Client: The target is a putative bacterial pterin-4-alpha-carbinolamine dehydratase: MKRLSERAFEKLNNASKALKNNEVLEYLHQLDNWIIAKEGETSQLHKSYKFKNFIEALEFTNRIGAIAEEYNHHPAILTEWGKVEVRWWTHSVGGLHLNDFIMAEKSDGLLR

The starting nanobody, numbered sequentially along its chain, is: EVQLVESGGGLVQAGGSLRLSCVASGILFFLDLMAWYRQPPGNERDWVATILEDDALYADSVKGRFTVSRDNAKNTLYLQMNSLEPEDTATYYCWDQNREIWGQGTLVTVSS

Computed backbone of the complex, before any changes:
Amino acid sequence: MKRLSERAFEKLNNASKALKNNEVLEYLHQLDNWIIAKEGETSQLHKSYKFKNFIEALEFTNRIGAIAEEYNHHPAILTEWGKVEVRWWTHSVGGLHLNDFIMAEKSDGLLR
Amino acid sequence: EVQLVESGGGLVQAGGSLRLSCVASGILFFLDLMAWYRQPPGNERDWVATILEDDALYADSVKGRFTVSRDNAKNTLYLQMNSLEPEDTATYYCWDQNREIWGQGTLVTVSS
């Protein structure tokens, strides 16, 4: 399985499917401190980032928004004082897709 | 209050087997994303295996020899270790990735 850094964002179509758990594990192992959260039966990538204050949390939120717009793939974001929670998933497959892991890696890259 | 308690460690001769258990207490949900780590004497903690539901990923050093499994009815994670080698000597820890909780560890010593 190729590294996430070597994978390009994929165009979704009607044949796209949610990843199986073994695929999820392979990609998750390549990420730093992401977890699998569930909303009903839908698996989502989840990470909580900590910041010094609300302004820094908002700045990070806006950076996440910018990559979401660039790739036309949008997360759920919860911004609080000193904390941003980010969830990635692919609604059209009802779960996790390679694109979600790519966006998770790009999210971590925004801190560098 | 959530706690993870490992057991089943001990002294075993090379080529032998052990089964470790990790019992979760104070938890009302499934052990969906769990891992085993080990810390050899005087070294850093190394990843051993991760399980997501019924699918698992293993470190290359233990593939084919170790098997992780779980029993949700007992809130218990297992690590079956076969064909043990002296290099497997370490304190073994279970890790709840979603909650970021470590167990206290159980010592495995493999004599030649």

Consultant: All the structures and outcomes here are model predictions, untested by experiment.

Client: What happens with L33V in CDR1, plus Q97N and N98T in CDR3?

Consultant: Binder Leu33 rests on target Leu28, Gln97 hydrogen-bonds to the target's Trp34 backbone, and Asn98 lies against its Ile35. The modelled interface improves, making this mutant the incumbent. Val33 now meets target Ile36, Asn97 bonds to the Trp34 and Ile36 backbone, and Thr98 also bonds to Ile36's backbone. Asn97 and binder Glu100 both contact Ile35. A better grip on this strand probably outweighs the lost salt bridge from binder Glu53 to target Lys38.

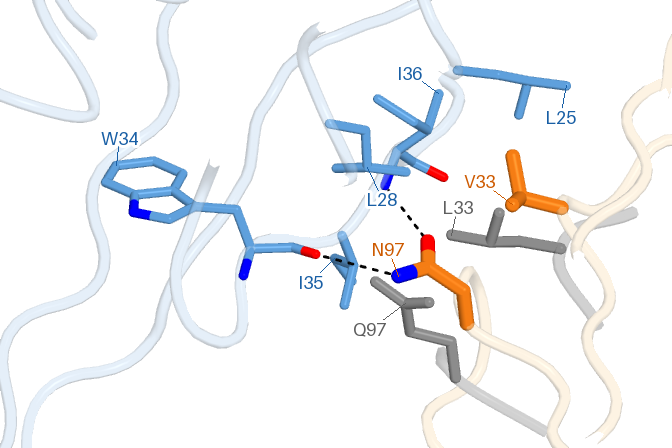
Q97N and L33V near target Leu28, Trp34, Ile35 and Ile36, with old side chains gray, new ones orange and target residues blue. Only one of the repeated predictions is pictured each time, with dashes for its possible hydrogen bonds; a bond that most other predictions lack is treated as absent in the text.

Client: What about N97V, T98M and E100M, at the CDR3 residues holding that strand?

Consultant: That mutant is far less likely to bind, by the model. No reliable bound arrangement emerges. Valine and methionine side chains cannot replace the old polar groups' hydrogen bonds, which may explain it.

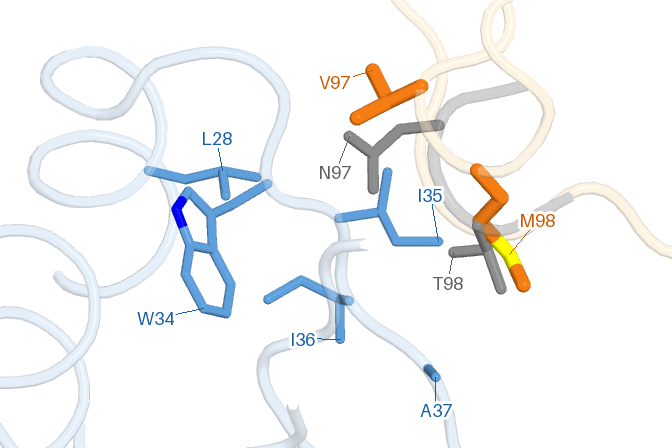
N97V and T98M beside target Trp34, Ile35 and Ile36.

Client: And F30E with L31G in CDR1?

Consultant: Binder Phe30 has no consistent partner, and Leu31 only grazes target Lys38. The pair is predicted to boost binding and joins the incumbent. Contacts stay the same and don't explain the gain. Shedding unused hydrophobic side chains or freeing the loop might help.

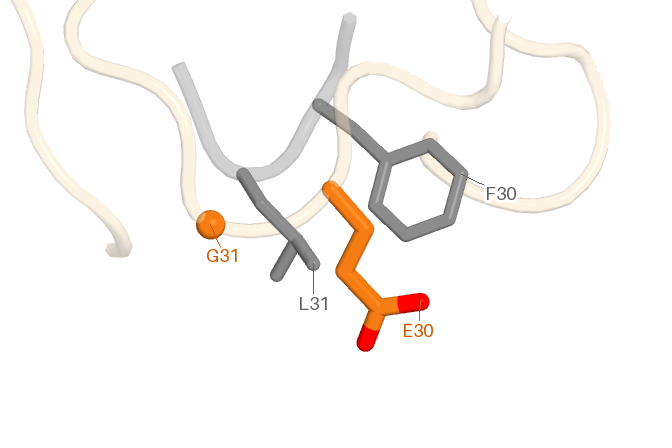
L31G and F30E, with no target residue near enough to draw.

Client: How do A56S and L57S in CDR2 fare with E100M?

Consultant: Binder Ala56 brushes target Leu25, Leu57 covers Leu25, Glu26 and His29 on the helix, and Glu100 contacts Ile35. The modelled interface deteriorates sharply. Met100 still reaches Ile35, but Ser57 hardly meets the helix, and binder Thr98 loses its hold on Ile36. Serine is probably too small and polar to replace leucine here.

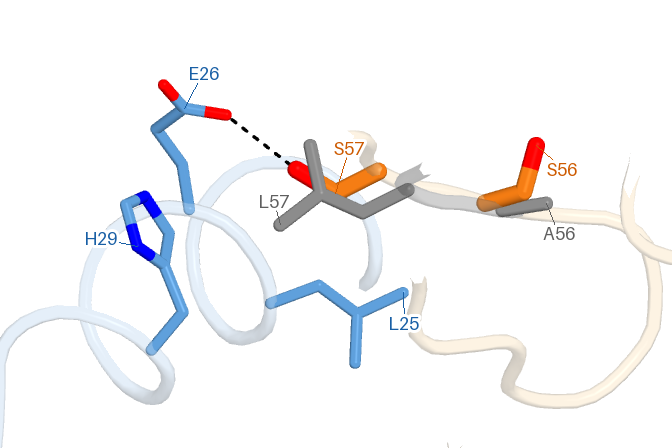
L57S and A56S facing target Leu25, Glu26 and His29.

Client: Suppose the swaps are I51M, L52F and N97S?

Consultant: Binder Ile51 skims target Leu25, Leu52 nestles against Asn21, Val24 and Leu25, and Asn97 bonds to the strand. They are predicted to diminish binding greatly. The model settles on no dependable complex, perhaps because the helix and strand contacts are disturbed together.

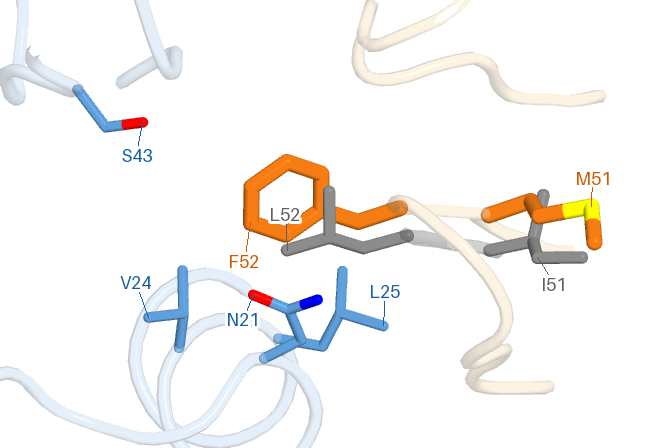
L52F and I51M near target Asn21, Val24 and Leu25.

Client: What of L57V and N97R, changing the leucine over the target helix and the asparagine on its strand?

Consultant: By the model, binding becomes much less likely. Arg97 bonds to the backbone of target Leu28, Leu31 and Trp34, but both it and Thr98 lack the bond to Ile36. Val57 falls short of target His29. New bonds apparently don't compensate for those losses.

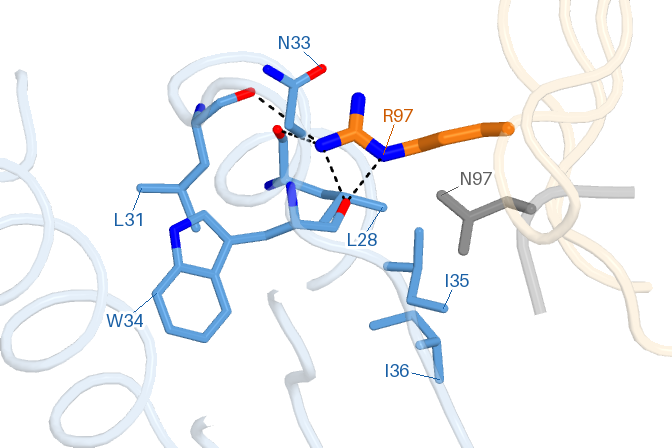
N97R among target Leu28, Leu31, Trp34 and Ile36.

Client: And the aromatic swaps T50W, D55Y and A56F in CDR2?

Consultant: Binder Thr50 leans on target Leu25, Ala56 grazes it, and Asp55 lies against Asn21 and Asn22. The modelled interface deteriorates. Trp50 reaches further, to target Leu28 and His29, while Tyr55 and Phe56 find no new partners. The contacts don't explain the decline, though the rings may be awkward to accommodate.

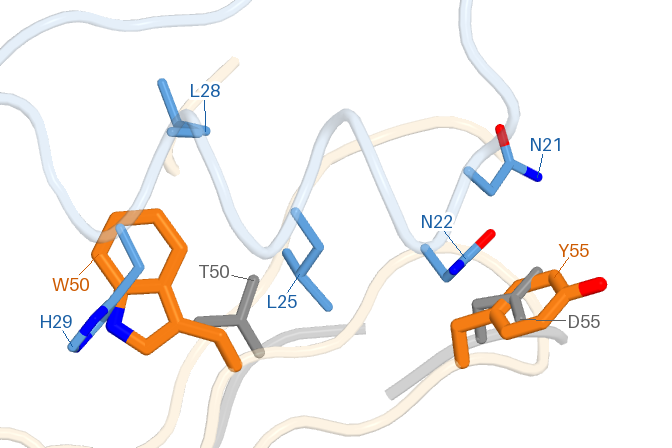
D55Y and T50W along target Asn21, Asn22, Leu25, Leu28 and His29.

Client: How about G31P, L52I and T98I?

Consultant: Binder Gly31 is at the fringe near target Lys38, Leu52 sits on the helix, and Thr98 both bonds to and rests on Ile36. This mutant is far less likely to bind, by the model. Ile52 keeps its partners, but Ile98 loses the bond and scarcely touches the strand, and Asn97 lets go of target Trp34. Losing threonine's hydroxyl is a plausible cause, though proline may also constrain CDR1.

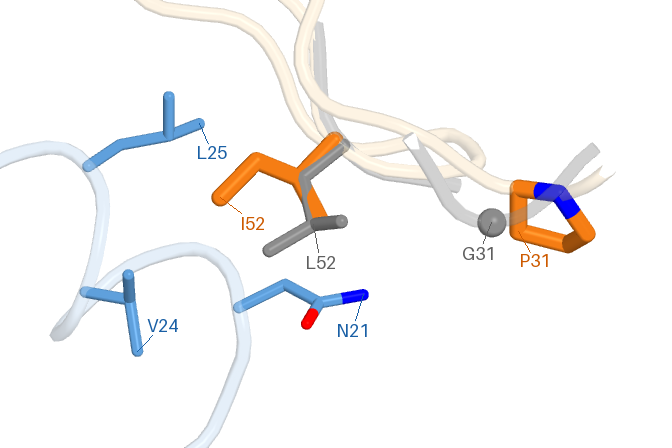
L52I and G31P, with target Asn21, Val24 and Leu25.

Client: What do T98S and E100L do, where the incumbent contacts target Ile36 and Ile35?

Consultant: They are predicted to diminish binding severely. Ser98 keeps the backbone bond but not the packing on Ile36, and Leu100 still meets Ile35. Binder Thr50 and Leu57 also slip off target Leu25. Threonine's methyl group may help seat the nanobody, or the glutamate's charge may matter.

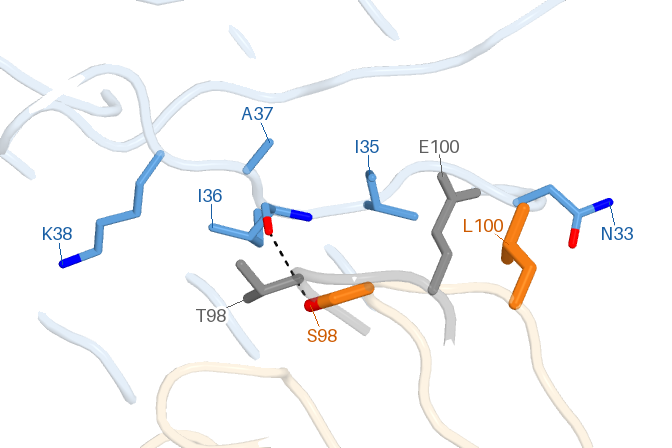
T98S and E100L beside target Ile35, Ile36, Ala37 and Lys38.

Client: Take L52I, A56S and N97P, where the old residues meet target Leu25 and its neighbors or, for Asn97, the strand.

Consultant: The modelled interface deteriorates drastically, leaving no trustworthy placement. Proline lacks asparagine's side-chain amide and restricts the backbone, so it is the likeliest cause, though it isn't tested alone.

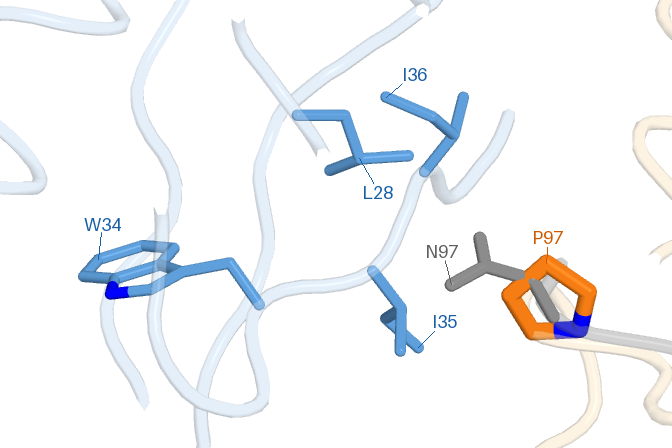
N97P near target Trp34, Ile35 and Ile36.

Client: What about D55A, A56I and N97S?

Consultant: Binder Asp55 contacts target Asn21 and Asn22, Ala56 brushes Leu25, and Asn97 bonds to Trp34 and Ile36. The model rates this mutant less likely to bind. The CDR2 replacements keep the same partners, whereas Ser97 loses the bonds and only grazes Ile35. Serine is polar but seemingly cannot match the amide's reach.

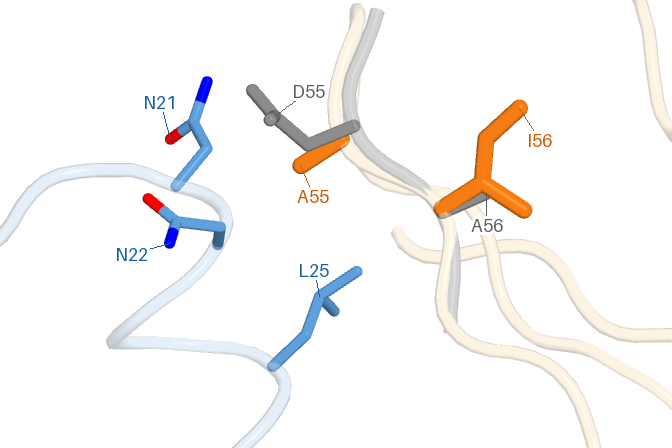
D55A and A56I near target Asn21, Asn22 and Leu25.

Client: And L52F with A56T, where leucine fits against target Asn21, Val24 and Leu25, and alanine skims Leu25?

Consultant: The pair is predicted to diminish binding. Both positions keep their partners, and binder Thr50 even gains a hydrogen bond to target His29. Contacts alone don't account for this, though the ring might fit less comfortably than leucine.

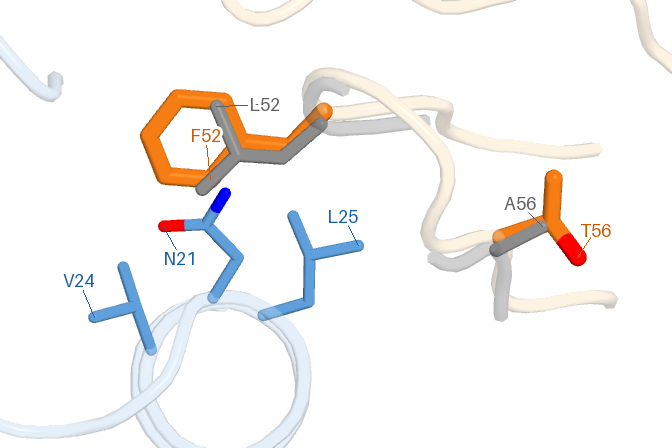
L52F and A56T against target Asn21, Val24 and Leu25.

Client: How does the model treat V33F and I51K?

Consultant: Binder Val33 rests on target Ile36, and Ile51 only just reaches Leu25. The modelled interface deteriorates badly, with no convincing complex left. Phenylalanine may crowd the strand, or lysine may upset a position that usually faces the nanobody's core.

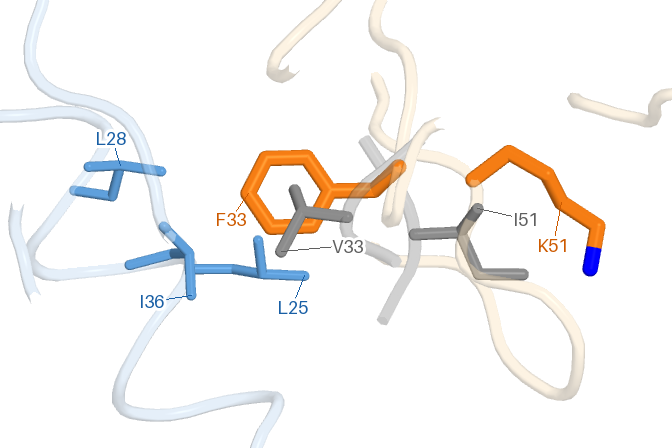
V33F and I51K near target Leu25, Leu28 and Ile36.

Client: What about L52S, A56V and L57V, replacing the leucines that cover the target helix and the alanine at its edge?

Consultant: Binding is less likely, by the model. Ser52 hydrogen-bonds to target Asn21 but gives up Val24, Val57 trades His29 for Asn22, and Val56 has no lasting contact. Binder Val33 also leaves Ile36. The added polar contacts probably can't replace the leucines' coverage.

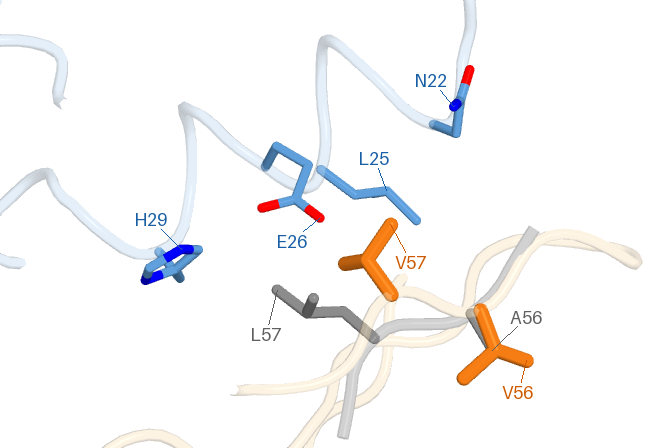
L57V and A56V by target Asn22, Leu25, Glu26 and His29.

Client: And M34L, D55S and R99K, one in each CDR?

Consultant: Binder Met34 and Arg99 have no regular target partners, while Asp55 lies against Asn21 and Asn22. These swaps are predicted to boost binding, and the mutant becomes the incumbent. Ser55 keeps the same neighbors and the others stay off the target, so contacts offer no explanation. A neutral residue might sit better near target Glu26, or the loops may be better supported.

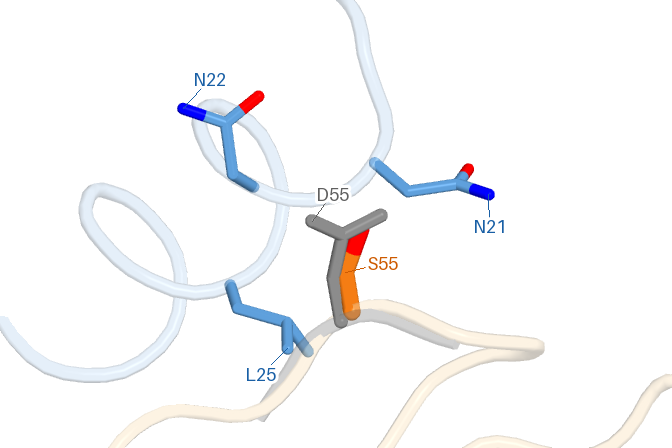
D55S beside target Asn21, Asn22 and Leu25.

Client: On that background, what do L52F and N97S do to the leucine's helix packing and the asparagine's strand bonds?

Consultant: The modelled interface deteriorates steeply. Phe52 keeps its partners, but Ser97 again makes no strand bonds, and binder Glu53 loses its hydrogen bond to target Asn21. The drop exceeds that of L52F with A56T, which suggests a cost from N97S, though the backgrounds differ.

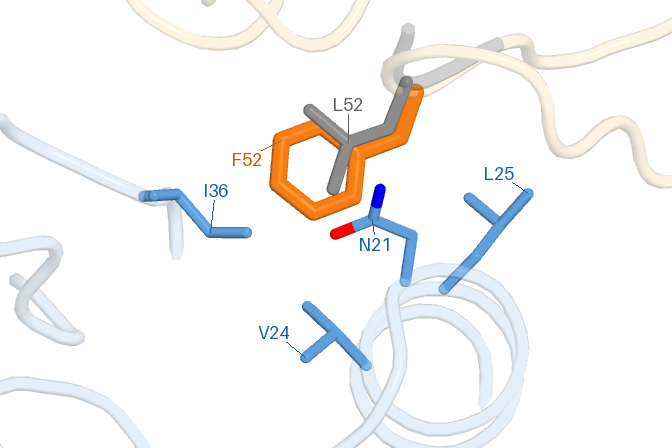
L52F with target Asn21, Val24, Leu25 and Ile36.

Client: How about I51F, S55T and N97G?

Consultant: Binder Ile51 grazes target Leu25, Ser55 meets Asn21 and Asn22, and Asn97 anchors the strand. This mutant is much less likely to bind, by the model. Thr55 adds contact with Leu25, but Phe51 stays off the target, Gly97 makes no strand bonds, and binder Glu53 loses its bond to Asn21. The missing amide is again a likely contributor.

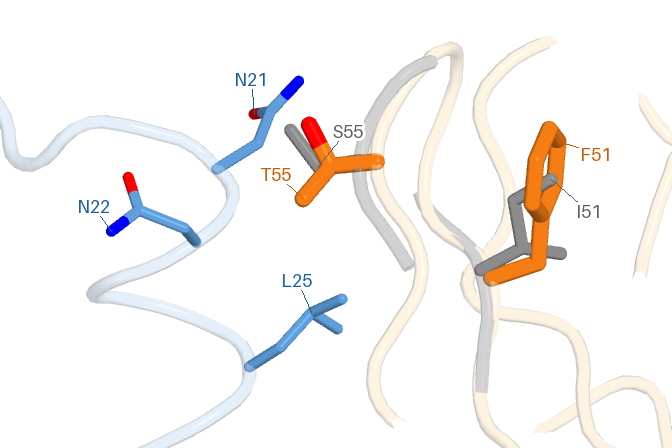
S55T and I51F near target Asn21, Asn22 and Leu25.

Client: Which design comes out best overall?

Consultant: The incumbent carrying F30E, L31G, L33V, M34L, D55S, Q97N, N98T and R99K. It is far more likely to bind than the start, by the model, and its interface is confidently predicted. Its sequence is: EVQLVESGGGLVQAGGSLRLSCVASGILFEGDVLAWYRQPPGNERDWVATILEDSALYADSVKGRFTVSRDNAKNTLYLQMNSLEPEDTATYYCWDNTKEIWGQGTLVTVSS

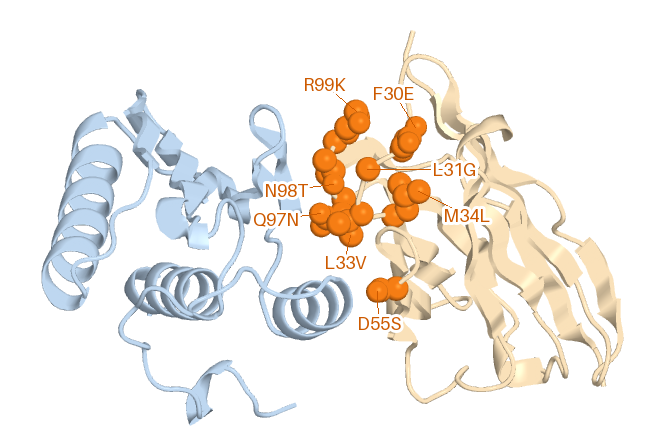
The whole final complex, with the target pale blue, the binder pale orange and side chains that differ from the start as orange spheres.

Client: So what does this target want from a binder?

Consultant: The predictions favor a hold on both its helix and its strand. Along target Trp34 to Ala37, they favor compact polar side chains that bond to backbone: binder Asn97's amide, and Thr98, which also packs against Ile36 and Ala37. Small hydrophobic Val33 and Glu100 flank these, on target Ile36 and Ile35.

On the helix, they favor binder Leu52 and Leu57, whose nonpolar side chains cover target Val24, Leu25 and their neighbors. Binder Trp47 and Thr50 meet His29, the threonine with a hydrogen bond, while Glu53 bonds to Asn21 and small Ser55 lies beside Asn21 and Asn22. Binder positions 30 and 31 need no hydrophobic bulk.

The predictions argue against replacing Asn97 or Thr98, shortening the CDR2 leucines, adding aromatic rings to CDR2 or making position 100 hydrophobic. Every swap comes with others, so these preferences are inferred from combinations.